The surface covered by the binder ran along an exposed β-strand of the target, a thioesterase domain-containing protein from Campylobacterales, and spread onto a neighbouring helix and nearby loops. A 68-residue minibinder laid its second strand alongside the target's and flanked it with two helices. All structures and effects on binding came from computational prediction, and none was measured.

Target sequence: MQIRVYYEDTDAGGVVYHANYLKFCERARSEILYAKGETLSIEGAQFVVKSLQANYHASAKLGDILDITTRVVAVNGASVDFEQNVYRQNTLLFILNVRVVLVNQQGRIVRISERIAQIFT

Starting binder: GEDFDEEEREKMKAMVAKLLEELPPGMKVELEFDPEEGSYTLTFEVDDDADFLEVMKFLAKFMKLAKQ

A model of the two together, with the target as the first chain:
């Protein structure tokens, strides 16, 4: 997924806010569901972050074009693990390792159906 | 690459301090600086028995605060 950095993404100095890398990566994960004809509410549930490790190596700036890569590392009984990278051209800026879990309307973790698991394979 | 400078370091610390003020029960946040690489690691962890609707609302709010 490719994006451009706009004013809304940056501080007054034109540097991308740290939390926005998480937003860019969340959009990239959501596109996997949309590409399969799904919505973010799937079988009465939605994916929520269980854990993440975000590694910040360098800053993106106003006007930069960022490439967000997304790799499915594992699909487990209730979770999906992703590795996501944010590049400016060939420069690695940010790495996200994230585990998401499927959560029902009561806020409880539920198992991923075989149909849902196939979305990530 | 361009390492994070002192100003960026202070922004990251301030962001984490705000997160800690409103952290939902069963959620942990850690920030580590690697001086050799000049990089940061932010870690979120949520307990299995946490209220994940509260966690979802918190993370959505956190991403909106990036505009502040």
């Amino acid at each position: 997924m490719q994006i451009r950095v706009y004013y809304e993404d940056t501080d007054a100095g034109g540097v991308v806010y740290h939390a926005n890398y998480l937003k860019f990566c969340e959009r990239a994960r959501s596109e996997i569901l949309y590409a399969k004809g799904e919505t973010l509410s799937i079988e009465g549930a939605q994916f929520v972050v269980k854990s993440l490790q975000a590694n910040y190596h360098a800053s993106a700036k106003l006007g930069d074009i960022l490439d967000i890569t997304t790799r499915v590392v594992a699909v487990n009984g209730a979770s999906v693990d992703f590795e996501q990278n944010v590049y400016r051209q060939n420069t690695l800026l940010f790495i996200l390792n994230v585990r998401v879990v499927l959560v029902n309307q009561q806020g409880r973790i539920v198992r991923i159906s075989e149909r849902i698991a196939q979305i990530f394979t | 690459g361009e390492d994070f400078d002192e100003e960026e370091r202070e922004k990251m610390k301030a962001m984490v301090a705000k997160l800690l003020e409103e952290l939902p029960p069963g959620m942990k946040v850690e920030l580590e600086f690697d001086p050799e690489e000049g990089s940061y690691t932010l870690t979120f962890e949520v307990d299995d028995d946490a209220d994940f609707l509260e966690v979802m609302k918190f993370l959505a709010k956190f991403m909106k605060l990036a505009k502040q």

Binder residues 40, 42, 44 and 46 made backbone hydrogen bonds to target Tyr56, Ala54, Leu52 and Lys50, respectively. Each step altered the reference, meaning the best design so far, which was initially the starting binder. Residues below belong to the binder unless marked as the target's.

The first step, Met12Tyr/Tyr40Asn/Glu45Asn/Asp47Gln, brought a large predicted loss in complex formation. Tyr12 still lay against target His18 and Tyr56, Asn40 kept its strand pairing, and Gln47 stayed peripheral. Neutral Asn45 gave up the salt bridge to target Lys50, but the contacts hardly explained so large a drop.

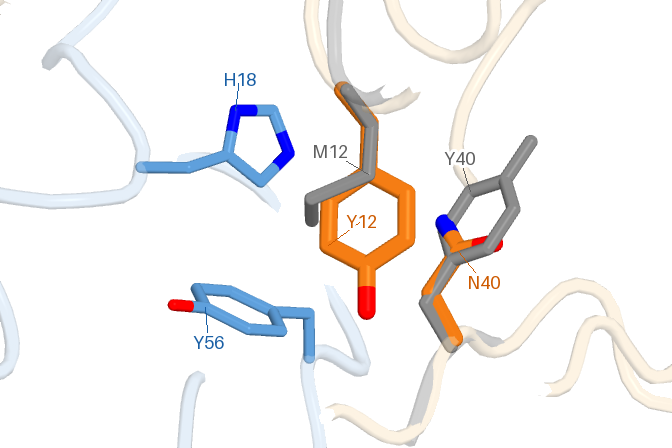
Tyr40Asn and Met12Tyr beside target His18 and Tyr56, with old side chains gray, new ones orange and target residues blue. The close-ups each come from a single predicted structure, whose polar contacts are dashed; the discussion ignores those that don't recur across predictions.

The Ser39Pro/Tyr40Met/Leu42Met/Asp51Trp change was predicted to hurt binding badly. Pro39 and Met40 kept their predecessors' contacts, and Trp51 leaned on target Gly107. Side chain 42 moved from target Tyr56 to Ala54, and the Glu45 salt bridge disappeared. Proline may have strained the strand, or flexible methionine may have fitted position 42 poorly.

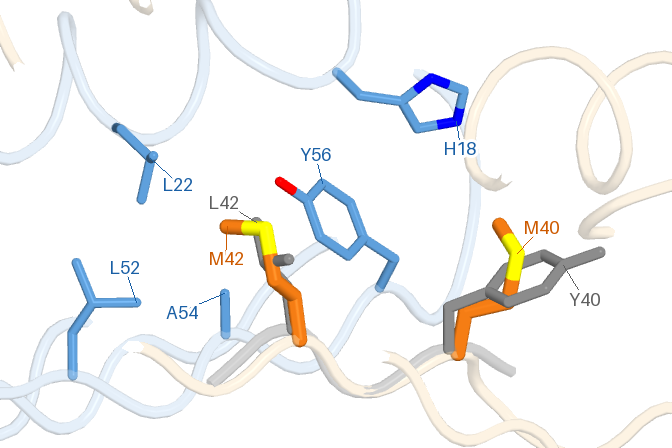
Leu42Met and Tyr40Met with target Leu52, Ala54 and Tyr56.

Against the reference, Glu2Lys/Glu8Leu/Thr41Phe/Leu53Phe likely lost on binding in the prediction. Leu8 removed a like-charge approach to target Asp11, Lys2 made no lasting contact, and Phe53 shifted toward target Gln105. However, Phe41 could not keep threonine's hydrogen bond to target Asn55, and Phe4 left target residues 56 to 58, either of which could have been costly.

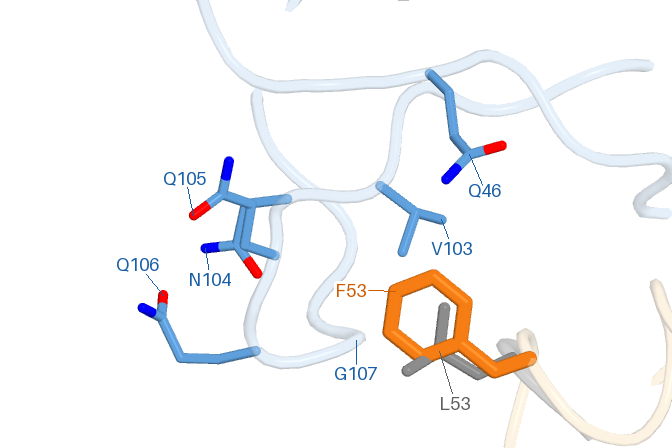
Leu53Phe near target Gln105, Gln106 and Gly107.

For Leu42Ser/Phe44Tyr/Val46Gln/Asp47Glu, the computed consequence was a large loss. No reliable bound arrangement emerged, so new contacts could not be read. Three hydrophobic residues on the pairing strand had become more polar together, plausibly undermining its packing.

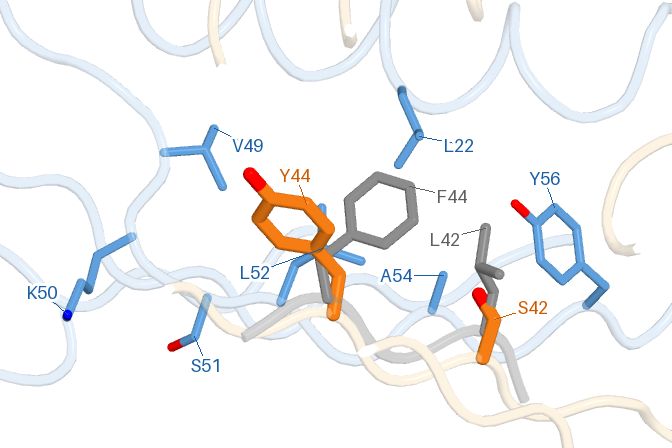
Phe44Tyr and Leu42Ser with target Leu52, Ala54 and Tyr56.

The Thr41Met/Phe44Tyr/Val46Asn/Phe62Met change hurt predicted binding. Strand pairing survived, Tyr44 reached target Val49, and Asn46 added hydrogen bonds to the target backbone. Yet Met41 lost the bond to target Asn55, and Met62 only grazed target Ala19 and Leu22, where phenylalanine had packed. Extra hydrogen bonds did not guarantee a better design.

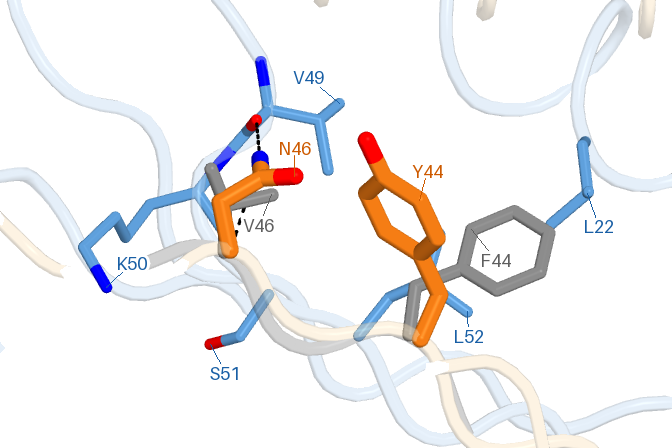
Phe44Tyr and Val46Asn beside target Val49, Lys50 and Leu52.

Glu8Asn/Thr41Leu/Thr43Met/Phe52Thr was expected to bind less well than the reference. Asn8 made little contact and Met43 met target Gln53, while Leu41 lost the bond to target Asn55. In the second helix, Phe52 had covered target Val48, Val101, Val103 and Ile109. Of these, small, polar Thr52 retained only Val103, probably leaving a hydrophobic patch underfilled.

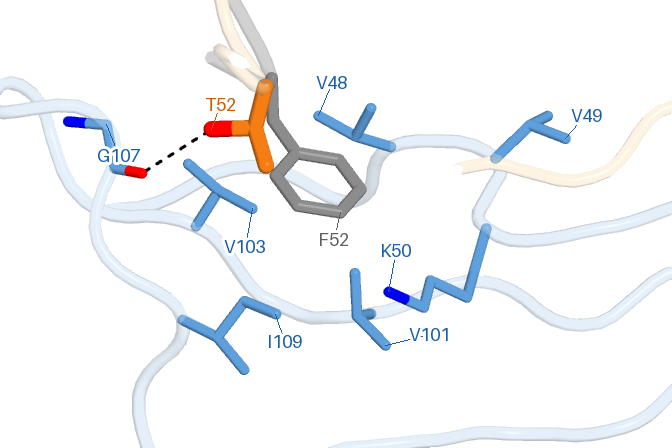
Phe52Thr facing target Val48, Val101, Val103 and Ile109.

Phe4Tyr/Phe52Met/Leu53Asn/Phe62Met made no clear difference to predicted complex formation. Met52 still covered target Val48, Val103 and Ile109, suggesting that the patch did not require a ring. Tyr4 moved to target Ser59, Asn53 drew back from target Gln106 and Gly107, and Met62 held target Leu22.

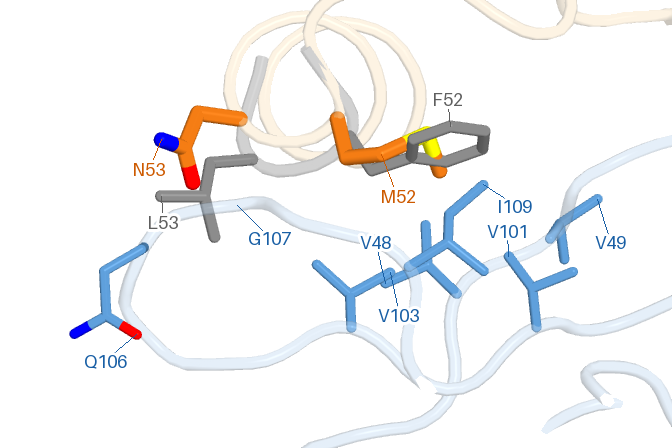
Phe52Met and Leu53Asn with target Val48, Val103, Gly107 and Ile109.

The Phe4Ile/Met12Leu/Leu53Gln/Leu59Thr change was about neutral for modelled binding. Ile4 and Leu12 preserved the old contacts around target Tyr56, as similarly hydrophobic replacements might. Thr59 lost touch with target Val49, perhaps offset by Gln53 hydrogen bonding to the backbone of target Gln105.

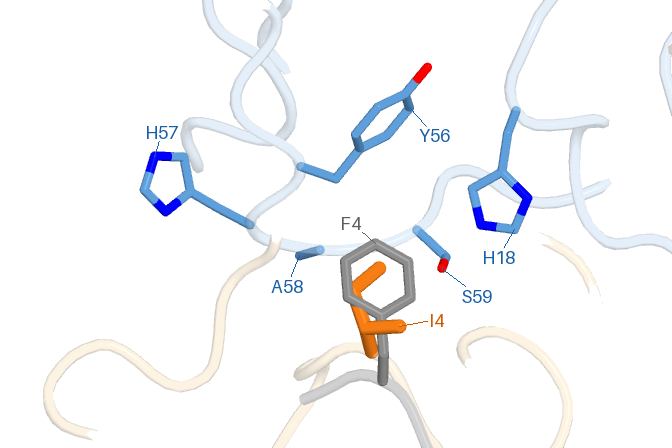
Phe4Ile beside target Tyr56, His57 and Ala58.

Against the reference, Ser39Thr/Tyr40Met/Leu59Tyr/Phe62Met likely won on binding in the prediction, and all four changes were carried forward. Thr39, of a type well suited to strands, still touched target His57, while Met40 and Met62 stayed on target Tyr56 and Leu22, respectively. The larger Tyr59 spanned target Val49 and Leu52, and Glu8 gained hydrogen bonds to target His18. Broader packing may have helped, though no change was isolated. The Glu45 salt bridge vanished here too, so it appeared dispensable.

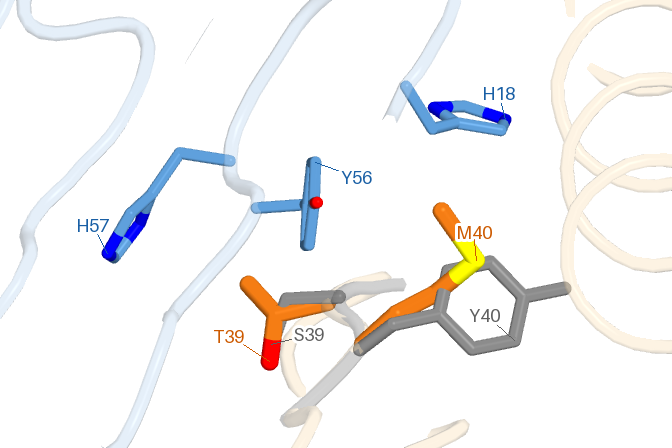
Tyr40Met and Ser39Thr with target His18, Tyr56 and His57.

The computed consequence of Met40Ser/Phe44His/Val46Arg/Lys67His was a large loss, with no trustworthy docked structure. Lys67 had been marginal, but the other three had packed against the target strand. Polar replacements probably spoiled that fit, and Arg46 would have brought positive charge near target Lys50.

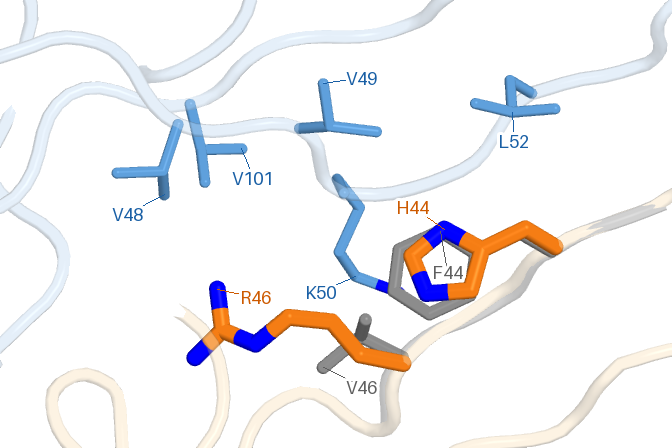
Phe44His and Val46Arg near target Val49, Lys50 and Leu52.

The Met40Leu/Thr43Val/Tyr59Thr/Met63Phe change was predicted to hurt binding. Leu40, Val43 and Phe63 reproduced the earlier contacts, but Thr59 reached neither target Val49 nor Leu52, and Glu8 lost its bonds to target His18. Threonine had been tolerated in place of leucine, so tyrosine may have had more to lose.

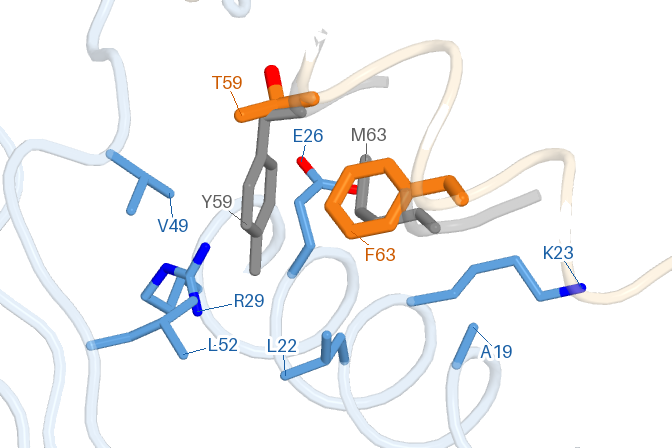
Met63Phe and Tyr59Thr with target Leu22, Lys23, Val49 and Leu52.

Phe4Trp/Thr43Asp/Phe44Leu/Asp48Trp likely tied with the reference on modelled binding. Trp4 spread over target His18 and residues 56 to 59, Asp43 hydrogen bonded to target Gln53, and Trp48 exchanged a salt bridge with target Lys50 for packing that extended to target Val101 and Ile109. Leu44 kept target Leu52 but released Val49. The wider coverage brought no evident benefit.

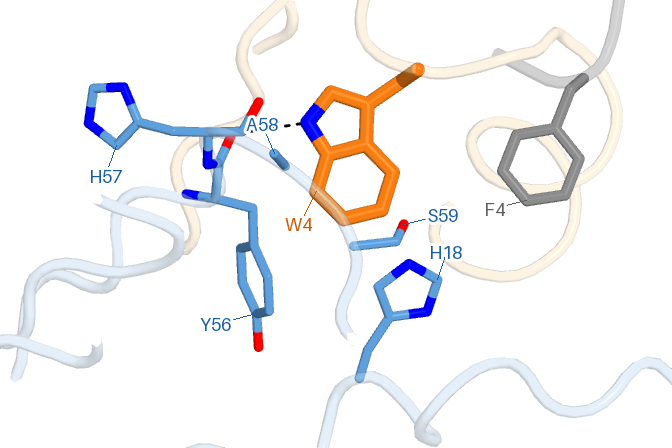
Phe4Trp beside target His18, Tyr56 and Ser59, with the old binder laid onto the new pose.

Thr41Gln/Leu42His/Phe52Leu/Leu65Lys produced a large predicted loss. Gln41 kept the bond to target Asn55, His42 stayed paired with target Ala54, and Lys65 met target Tyr17. Leu52 held target Val103 and Ile109 but not Lys50 or Val101. These modest shifts left the size of the loss unexplained.

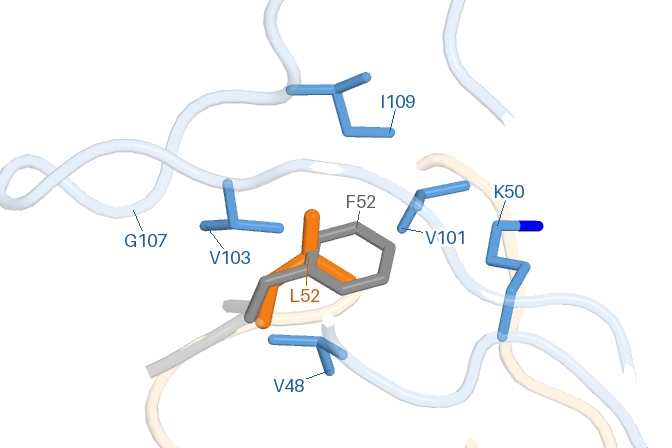
Phe52Leu with target Lys50, Val101, Val103 and Ile109.

The Glu8Met/Glu45Ser/Phe52Leu/Leu65Ile change was roughly neutral for computed binding. Met8 lay against target Val15 and His18, while Ser45 and Ile65 remained peripheral. Leu52 made the same contacts as in the previous step, which shifted suspicion for that loss toward Gln41, Lys65 and especially His42, given the earlier losses involving position 42.

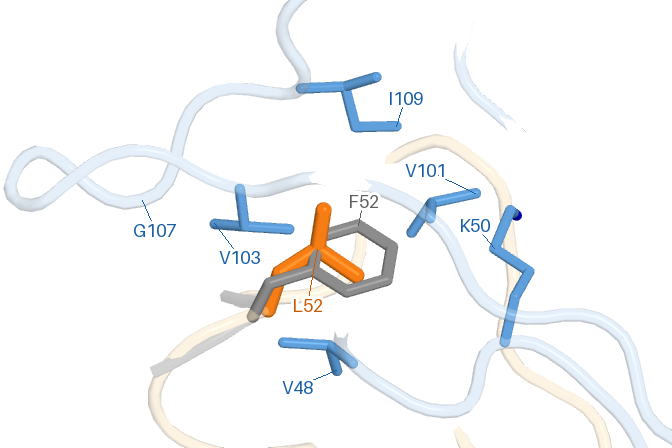
Phe52Leu facing target Val48, Val103 and Ile109.

Against the reference, Met15Trp/Phe52Met/Leu53Asn/Met63Tyr came out ahead on predicted binding, and all four changes were kept. In the first helix, Trp15 added target His18 to the existing contact with Ala19. Tyr63 traded target Leu22 and Glu26 for Ala19 while keeping Lys23. Met52 covered target Val48, Val103 and Ile109, Asn53 withdrew, and Tyr59 gained a hydrogen bond to the backbone of target Val49. Since Met52 and Asn53 had earlier featured in a tie, the new rings against the target helix were plausible, though unproven, contributors.

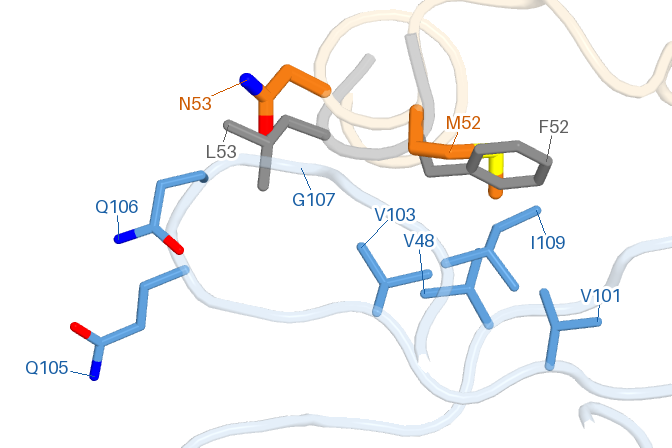
Phe52Met and Leu53Asn near target Val48, Val103, Gln106 and Ile109.

For Asp3Pro/Met12Pro/Thr41Val/Phe44Val, the modelled consequence was a loss. Pro3 stayed clear of the target, while Pro12 lost target Tyr56 and may have distorted the first helix. Val41, shaped like threonine but lacking its hydroxyl, lost the bond to target Asn55. The shorter Val44 no longer reached target Leu22.

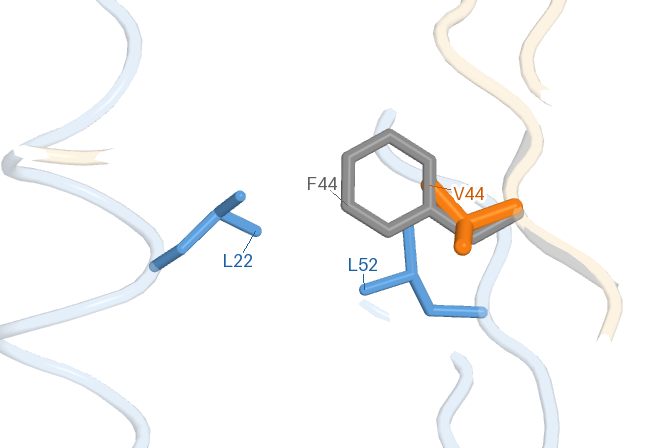
Phe44Val with target Leu22 and Leu52.

The Leu42Glu/Glu45Pro/Tyr59Phe/Met62Arg change was predicted to hurt binding severely, and the binder shifted on the target. Glu42 hydrogen bonded to target Tyr56 but put a charge in hydrophobic surroundings. Pro45 probably disturbed the strand, Phe59 lost the bond to target Val49, and Arg62 left target Leu22.

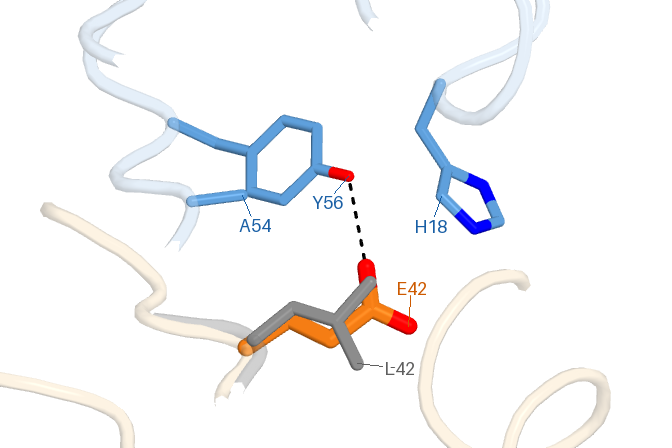
Leu42Glu beside target His18, Ala54 and Tyr56.

The best design overall combined Ser39Thr/Tyr40Met/Leu59Tyr/Phe62Met with Met15Trp/Phe52Met/Leu53Asn/Met63Tyr. It was predicted to bind far better than the starting binder, with a confidently modelled interface.

Final binder: GEDFDEEEREKMKAWVAKLLEELPPGMKVELEFDPEEGTMTLTFEVDDDADMNEVMKFYAKMYKLAKQ

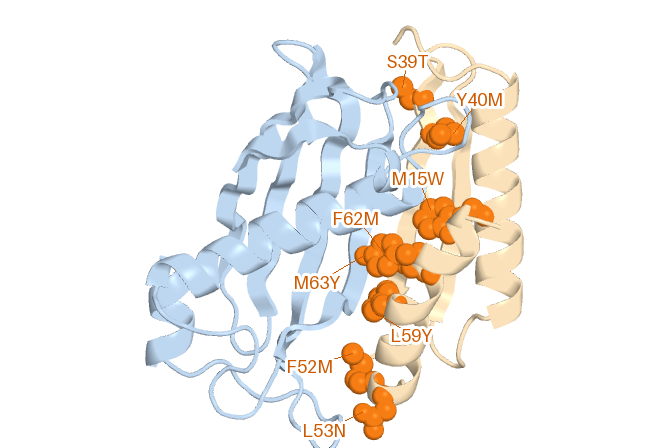
The whole final complex, with the target pale blue, the binder pale orange and side chains that differ from the start as orange spheres.

Because changes always came in groups, these preferences remained inferences. Above all, the predictions favored a binder strand paired with target residues 50 to 56, carrying methionine or tyrosine at 40, leucine at 42, phenylalanine or leucine at 44, and valine at 46. Thr41 suited target Gln53 and Asn55. Every design that replaced Thr41, Leu42 or Val46 fared worse, even when hydrogen bonds or hydrophobic character were preserved.

Around that strand, the predictions favored a sizeable hydrophobic residue at 52 for target Val103 and Ile109, tyrosine at 59 for target Val48 and Val49, and Trp15, Met62 and Tyr63 against the target helix from His18 to Lys23. Positions 4, 8 and 53 accepted variety. The changes to avoid were polar or charged groups on the strand's hydrophobic face, prolines within the binder's helices or pairing strand, and shrinking 52 or Tyr59 to threonine.